# Editing an antibody Fv against a HigA family antidote protein

The target is a bacterial addiction module antidote protein of the HigA family.

Target sequence: MEMKNPVHPGLLIKECLDDLGVSVAEAAQGLGVTRQQLHKIIAQNSSVTPEMAFRLEKALGGVADTWLKMQMNYDLAQVRDRASSILVKKLTTKTAHL

Starting Fv, with its heavy chain (HC) and light chain (LC) each numbered sequentially: VH: QVQLQQWGAGLLKPSETLSLTCAVYGGSLEGRKESWIRQPPGKGLEWIGEIYYSVLINYNPSLKSRVTMSVDTSKNQFSLKVSSVTAADTAVYFCARGIRKFSPMDVWGKGTTVTVSS VL: QSVLTQPPSASGTPGQRVSISCSGSSSNIDSYYVWWYQQLPGTAPKLLIFKNNKRPSGVPDRFSGSKSGTSASLAISGLRSEDEADYYCAARDLDFPRVVFGTGTKVTVL

Folding the sequences together gives this model.
Amino acid sequence: MEMKNPVHPGLLIKECLDDLGVSVAEAAQGLGVTRQQLHKIIAQNSSVTPEMAFRLEKALGGVADTWLKMQMNYDLAQVRDRASSILVKKLTTKTAHL
Amino acid sequence: QVQLQQWGAGLLKPSETLSLTCAVYGGSLEGRKESWIRQPPGKGLEWIGEIYYSVLINYNPSLKSRVTMSVDTSKNQFSLKVSSVTAADTAVYFCARGIRKFSPMDVWGKGTTVTVSS
Amino acid sequence: QSVLTQPPSASGTPGQRVSISCSGSSSNIDSYYVWWYQQLPGTAPKLLIFKNNKRPSGVPDRFSGSKSGTSASLAISGLRSEDEADYYCAARDLDFPRVVFGTGTKVTVL
Repeated sequence: MEMKNPVHPGLLIKECLDDLGVSVAEAAQGLGVTRQQLHKIIAQNSSVTPEMAFRLEKALGGVADTWLKMQMNYDLAQVRDRASSILVKKLTTKTAHL
Repeated sequence: QVQLQQWGAGLLKPSETLSLTCAVYGGSLEGRKESWIRQPPGKGLEWIGEIYYSVLINYNPSLKSRVTMSVDTSKNQFSLKVSSVTAADTAVYFCARGIRKFSPMDVWGKGTTVTVSS
Repeated sequence: QSVLTQPPSASGTPGQRVSISCSGSSSNIDSYYVWWYQQLPGTAPKLLIFKNNKRPSGVPDRFSGSKSGTSASLAISGLRSEDEADYYCAARDLDFPRVVFGTGTKVTVL
């Protein structure tokens, strides 16, 4: 909860590919996914799933859990930015009489 | 221009915990790689571990059970702890920084000499 | 435990060329870029070469690097007394993407 600007894992993926001199097309082939799928994650338009997190661990290192925690933290930060528009009532024993 | 300043206790007894701190000047910790490396007297360099983006941690497998690295972004500092030290942990300890995970460590602290008495 | 193997020493007279080998494996040198560090006596290592053969700003062009297969080499042409130092190769390794260093080479200027 202490991250002010959580980073989407797509940014880290792109930076790793640039350091390695690997194109997105080559990386998609190595990861066993489509170019479109990988492009969406790098553009921060799609999430890292548990399966993708394991593929990233195998290809780039780190731990799959950490890749997923990065995605979770990013997603929660996006929701917090619009939290005032999310209307929720507390559930109580009075809710049962509706 | 980024510079690193490091400090910590230099004389320890066996079983104590080594604790070192490194401060970053002229740049931010955000979006960078922080590393610790040690060099026993008259010997080569040994990589201890790294933190990338304050979240992706990798430790040298031979040290993993005893090592903790952390970041304090509010102070622009990162730290190393090594528990249960022995004479084998006597070394000069360097903090270092790189731009990205697969980039080299291109800025180094001046080193901290740590001696573990027998 | 992977380690990059270097000769323990190398020497030359001023103006000569000295080469330092760095022998690794398919899990490190053949898979990742090679870095070289210079360590003057009593100082921290300084980045000398990255991406196998690139020099950071301020590093003289008499330092050059190369890589072939699982081996890398650093060459120092026009040897000067200020080049007397320890030299380390380094690379990532496929196992738990750690950094491994070479055993180090002491260069002596005669």

Every structure and binding outcome here is a computed prediction rather than a measurement.

## The HC loops and the target helix from L11 to L20

Were the binder to carry HC L56K, how would it fare against the starting design, our first incumbent? Likely worse. HC L56 rests against target L12 and T66, whereas the lysine variant cannot be placed reliably on the target. A charged amine probably suits this largely nonpolar spot less well than leucine does.

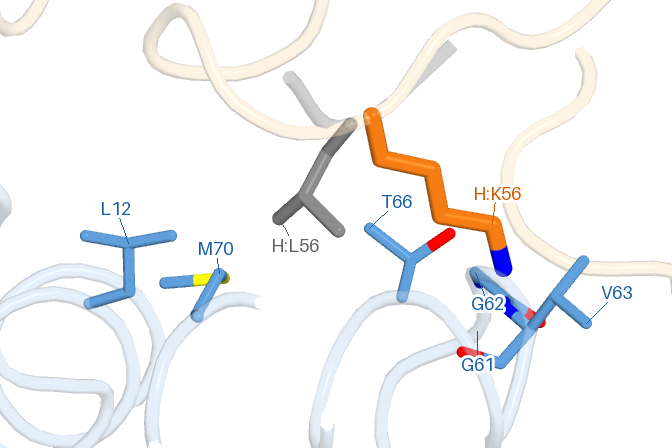
HC L56K laid onto the earlier pose near target L12 and T66, with the old side chain gray, the new one orange and target residues blue. In every panel, a dashed line is a polar contact in that particular model; only those that persist from model to model count as bonds in the text.

Is predicted binding diminished in the HC R100D variant? Yes, it is diminished. HC R100 lies against target E15 and D19 and forms a salt bridge with D19. With aspartate, no dependable pose emerges. The edit puts a negative charge beside target acids, plausibly turning attraction into repulsion.

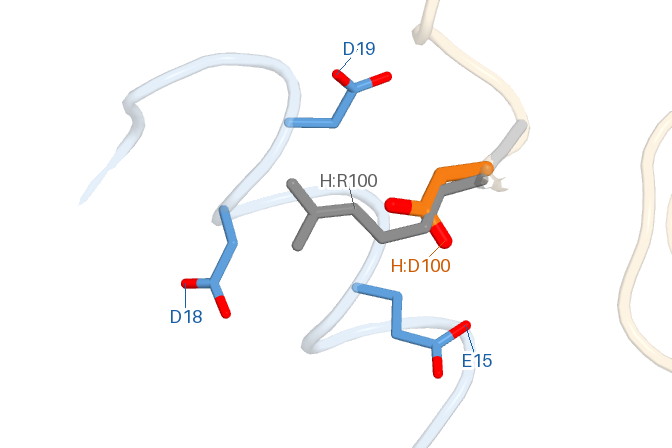
HC R100D beside target E15, D18 and D19.

Which better describes the HC Y52L variant, a stronger binder than the incumbent or a weaker one? A weaker one, by prediction. HC Y52 touches target L12 and hydrogen bonds to target E15. The variant's placement is uncertain, but leucine offers only a nonpolar side chain, so the lost bond or the shorter reach may be responsible.

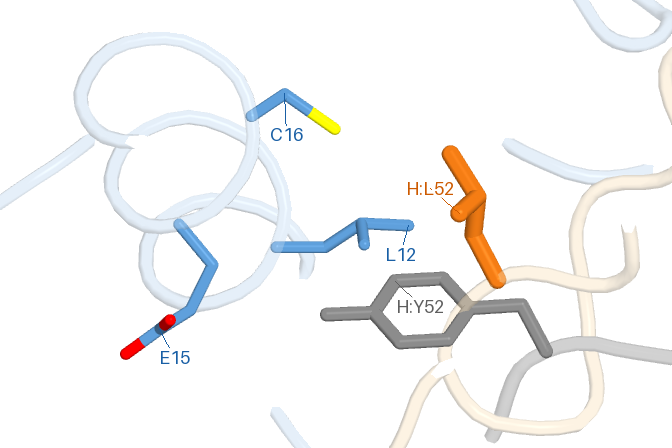
HC Y52L beside target L12, E15 and C16.

Does the HC N58S variant represent an improvement? No; modelled binding is about the same, and the incumbent stays. Asparagine and serine both just graze target G62, so the smaller polar side chain seems to give up little.

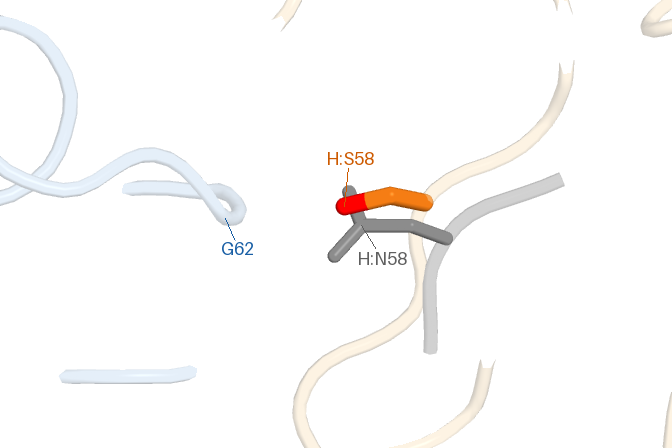
HC N58S beside target G62.

What is the expected binding outcome of HC N58K? It is likely impaired relative to the incumbent. The faint contact with target G62 gives way to a complex with no reliable arrangement. Since serine is tolerated, lysine's length or charge is a likelier cause than the loss of asparagine.

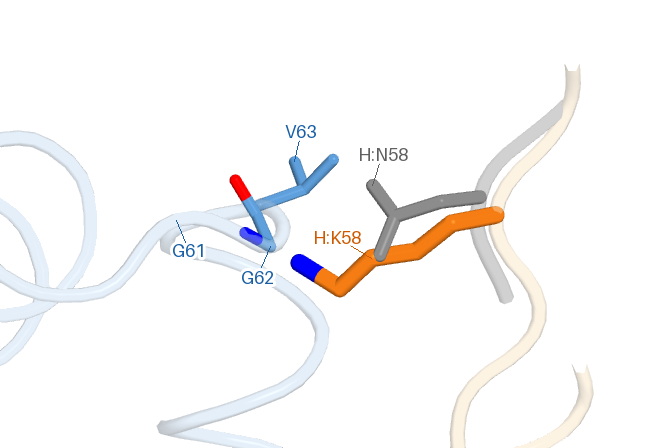
HC N58K laid onto the earlier pose near target G61, G62 and V63.

What consequence does HC Y53N have for target engagement? Probably almost none, according to the prediction. HC Y53 meets target V7, L12 and E15 and hydrogen bonds to E15, while asparagine keeps only the L12 contact. The contacts do not explain why this loss costs so little. The edit is not kept.

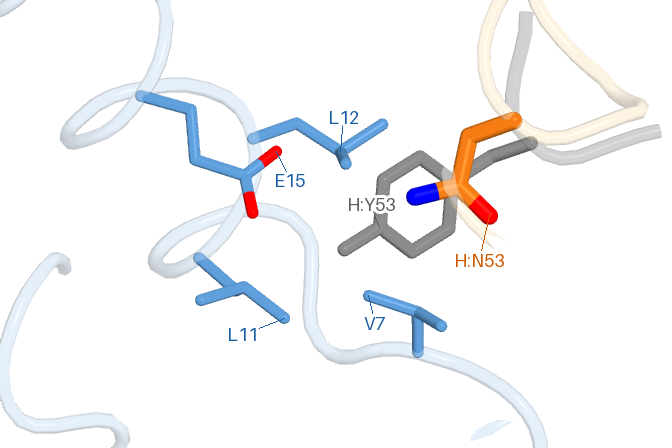
HC Y53N beside target V7, L11, L12 and E15.

Were the binder to carry HC R100W, how would it fare? It is expected to do worse than the incumbent. Tryptophan cannot replace arginine's salt bridge to target D19, and the variant has no trustworthy pose. With both an acid and a large aromatic falling short, positive charge appears to matter here in the starting design.

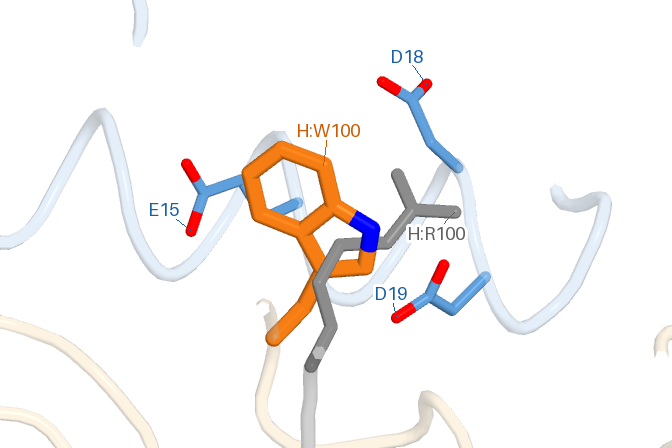
HC R100W beside target E15, D18 and D19.

Is binding diminished in the HC Y52E variant? Yes, it is predicted to be, and the binder's position becomes uncertain. Where tyrosine touches target L12 and hydrogen bonds to target E15, glutamate would offer less nonpolar surface and could repel that acid.

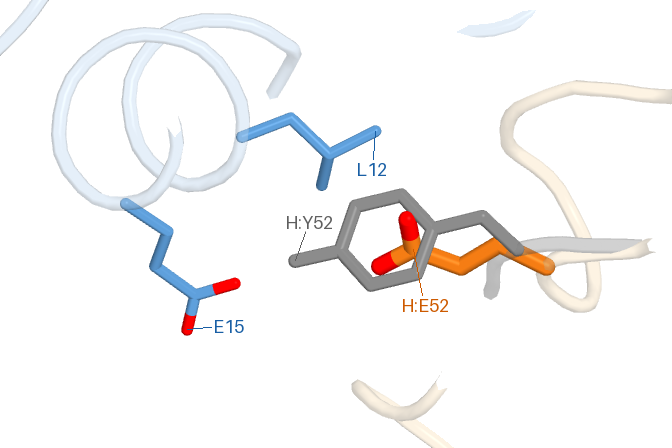
HC Y52E laid onto the earlier pose near target L12 and E15.

Is the HC Y53W variant better described as a stronger binder or a weaker one? It is predicted to be far stronger, and it becomes the incumbent. Tryptophan keeps tyrosine's contacts with target V7, L12 and E15, including a hydrogen bond to E15, and also reaches target L11. Its larger ring system probably covers this hydrophobic patch more fully than either tyrosine or asparagine can.

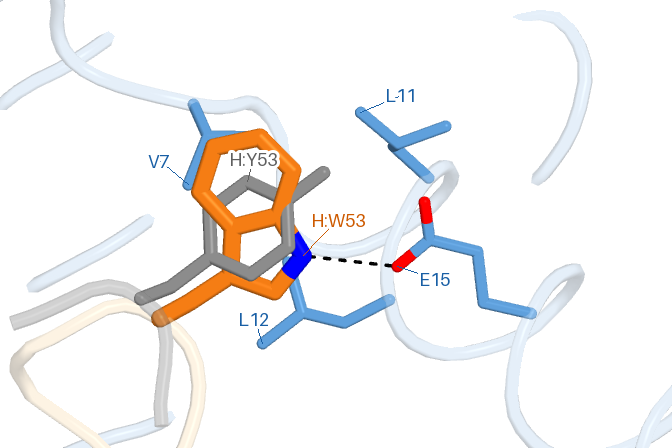
HC Y53W beside target V7, L11, L12 and E15.

## The helix end at target D19 and L20

Does adding HC S103Y improve on this incumbent? No; computed binding is roughly unchanged, and serine stays. HC S103 hydrogen bonds to target D19 through both backbone and side chain, whereas tyrosine finds no lasting contact.

The binder also shifts. HC K33 gains a salt bridge to target D19, and HC Y52 settles against target E15 and C16. In exchange, HC Y52 and W53 lose their hydrogen bonds to target E15, and HC L56 leaves target T66. These gains and losses may cancel.

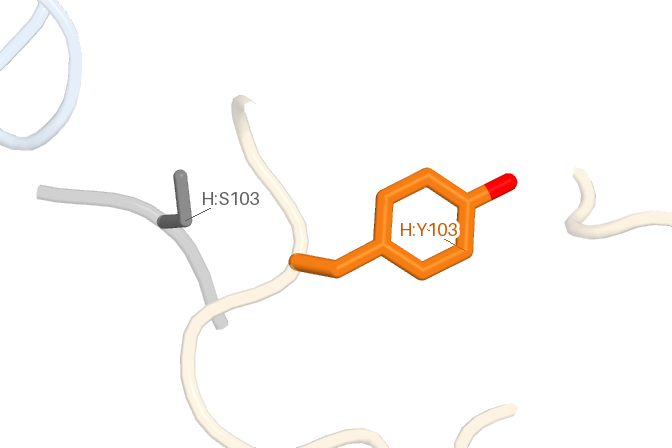
HC S103Y with the old binder laid onto the new pose and no target residue close enough to draw.

What binding outcome is expected from LC Y33F? Likely one comparable to the incumbent's, so the edit is dropped. Tyrosine brushes target D19 and L20, while phenylalanine sits against L20. The hydroxyl seems to add little at this stage.

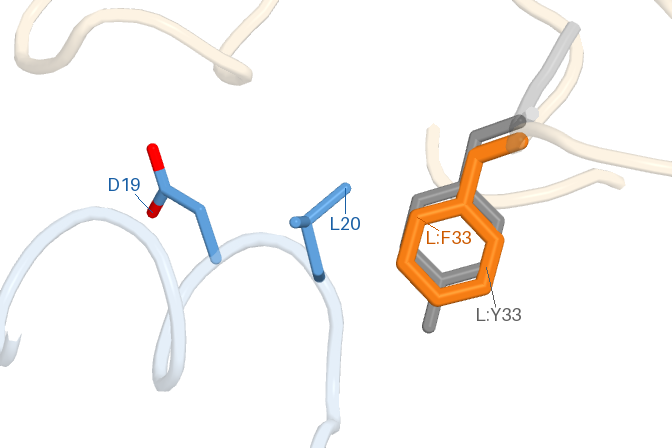
LC Y33F beside target D19 and L20.

## The surface around target G62, T66 and W67

What is the predicted consequence of HC L56Y for target engagement? Much weaker engagement. In the incumbent, HC L56 nestles against target G62, T66 and W67, but with tyrosine no convincing pose is found. The ring may be too bulky for the space. Together with the lysine result, this suggests a site suited to a moderately sized hydrophobic side chain.

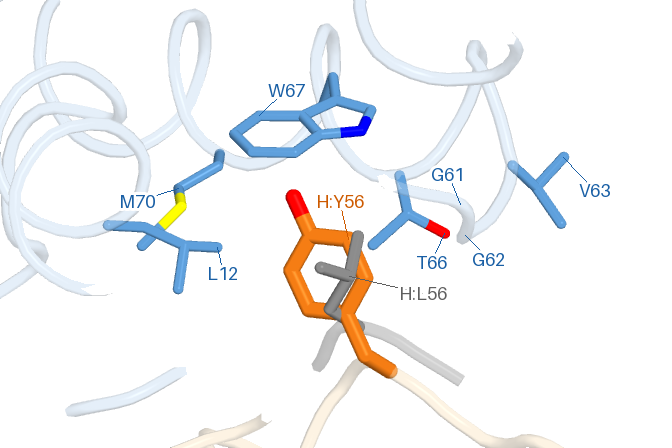
HC L56Y among target residues including L12, G62, T66 and W67.

## Target V7 and the acidic face at E15, D18 and D19

Were the binder to carry both HC G31R and HC F102S, how would it fare? Likely better, and the pair is carried forward. HC G31 has no persistent contact, while arginine reaches target V7. HC F102 lies against target C16, D19, L20 and L60. Serine gives up that packing, keeps the backbone hydrogen bond to target D19 and adds a hydrogen bond to the backbone of target D18.

The pose moves, and HC K33 forms salt bridges with target E15 and D19. HC Y52 and W53 lose their hydrogen bonds to target E15, and HC L56 parts from target T66. Better charge pairing may outweigh the lost contacts, but neither edit is tested alone, so neither can take the credit.

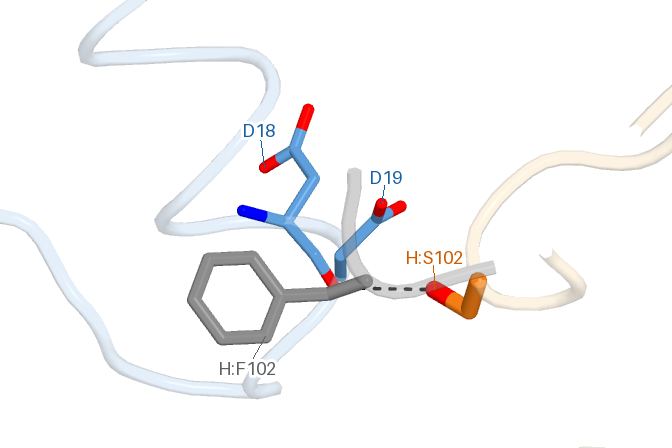
HC F102S near target D18 and D19, with the old binder laid onto the new pose.

Is predicted binding diminished in the HC P104A variant? No; it is enhanced, and this variant becomes the incumbent. Neither proline nor alanine holds a contact with the target, so the effect appears indirect. HC N58 gains a hydrogen bond to the backbone of target L60. HC K101 now meets target D18 and bonds through its own backbone to target E15, while LC Y33 loses touch with target D19. Removing proline's backbone constraint may let the third HC binding loop settle more favorably.

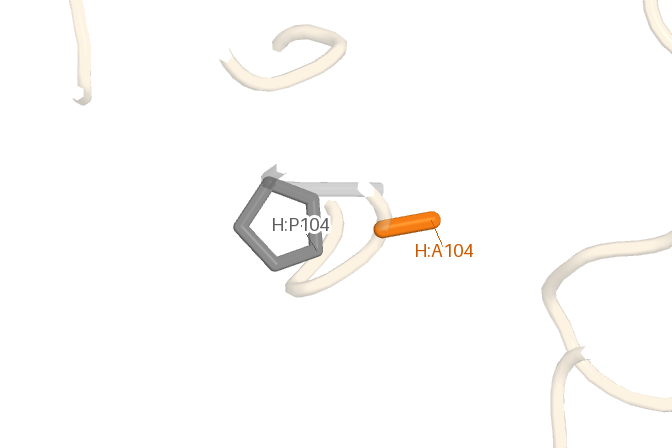
HC P104A, with no target residue close enough to draw.

Which better describes the HC Y52K variant, a stronger binder or a weaker one? A stronger one, as modelled, and the edit is kept. By now HC Y52 lies against target L12, C16 and D19, and its hydrogen bond goes to D19. Lysine gives up target L12, stays against C16 and makes a salt bridge with D19, while HC K33 gains packing against target E15. A positive charge probably complements this acidic face better than a neutral hydroxyl does.

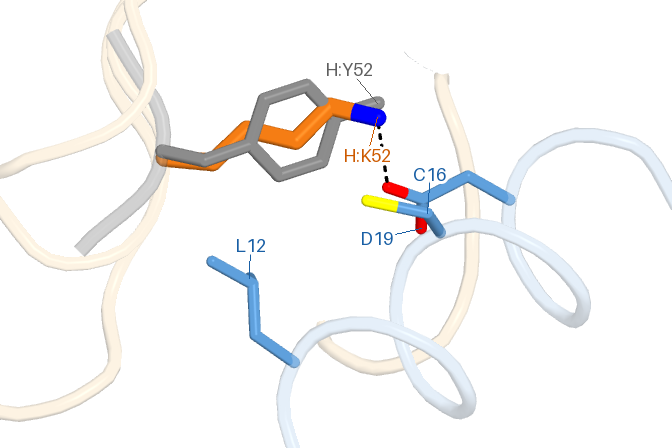
HC Y52K beside target L12, C16 and D19.

Does the variant combining HC K52Y with LC Y33R represent an improvement? No, it is a predicted regression, and neither edit is kept. The restored tyrosine touches target L12, E15, C16 and D19, but trades the salt bridge to D19 for a hydrogen bond. LC Y33 rests on target L20 and G21, whereas arginine instead bonds to the backbone of target D18.

Elsewhere, HC L56 gains contact with target G61, but HC K33 loses its salt bridge to target E15 and its packing against E15 and D19. Undoing the favorable lysine edit probably contributes to the decline, and the share due to LC Y33R is unknown.

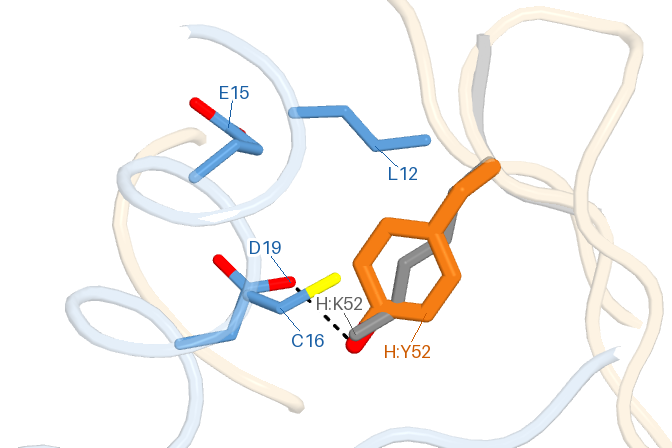
HC K52Y beside target L12, E15, C16 and D19.

What is the expected binding outcome of HC K52H? It is likely impaired, so lysine stays. Histidine only skims target L12, C16 and D19, without lysine's salt bridge, and HC K33 loses its packing against target E15. Being shorter and mostly uncharged at neutral pH, histidine is probably a poorer partner for target D19.

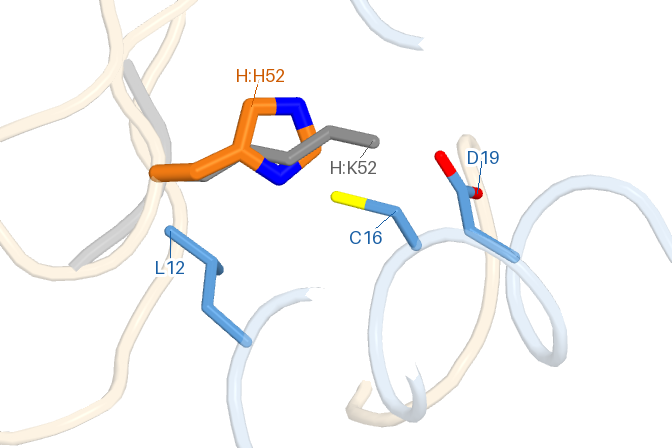
HC K52H beside target L12, C16 and D19.

## The whole interface

The best design overall carries HC G31R, Y52K, Y53W, F102S and P104A, with the LC unchanged. It is predicted to bind far better than the starting design, and its interface is modelled with confidence.

Final sequence: VH: QVQLQQWGAGLLKPSETLSLTCAVYGGSLERRKESWIRQPPGKGLEWIGEIKWSVLINYNPSLKSRVTMSVDTSKNQFSLKVSSVTAADTAVYFCARGIRKSSAMDVWGKGTTVTVSS VL: QSVLTQPPSASGTPGQRVSISCSGSSSNIDSYYVWWYQQLPGTAPKLLIFKNNKRPSGVPDRFSGSKSGTSASLAISGLRSEDEADYYCAARDLDFPRVVFGTGTKVTVL

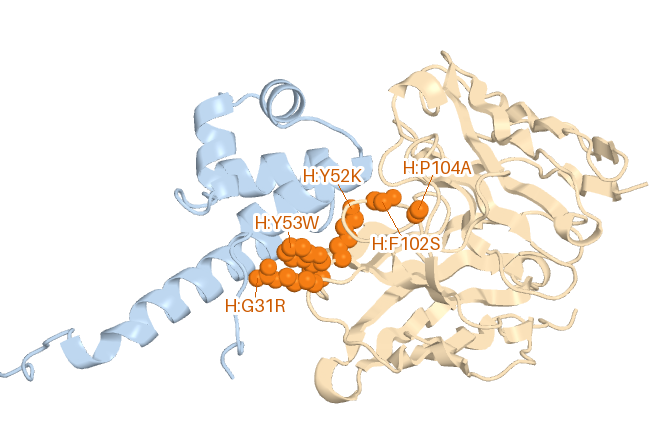
The whole final complex, with the target pale blue, the binder pale orange and the side chains that differ from the start as orange spheres.

The predictions favor positive side chains facing the target's acids. HC K33 pairs with target E15 and D19, HC K52 with target D19, and HC K101 with target D18. Nearby, HC S102 and S103 make hydrogen bonds with target D19, and alanine is preferred to proline at HC 104. Serine at HC 102 is supported only in combination with HC R31, which touches target V7.

On the nonpolar surfaces, they favor a large aromatic at HC 53, where tryptophan spans target V7, L11 and L12, and a medium aliphatic at HC 56, where leucine meets target L12, G62 and W67. HC V55 covers target T66 and M70. A small polar residue suits HC 58, beside the backbone of target L60 to G62. LC Y32, Y33, R92 and F96 gather around target L20, and phenylalanine is tolerated at LC 33 in an earlier pose.

The predictions argue against lysine or tyrosine at HC 56, lysine at HC 58, and leucine, glutamate or histidine at HC 52. They also disfavor aspartate or tryptophan in place of HC R100, at least in the starting pose. Overall, they point to a binder that brings positive charge to the target's acidic face and fits hydrophobic side chains of suitable size to the patches beside it.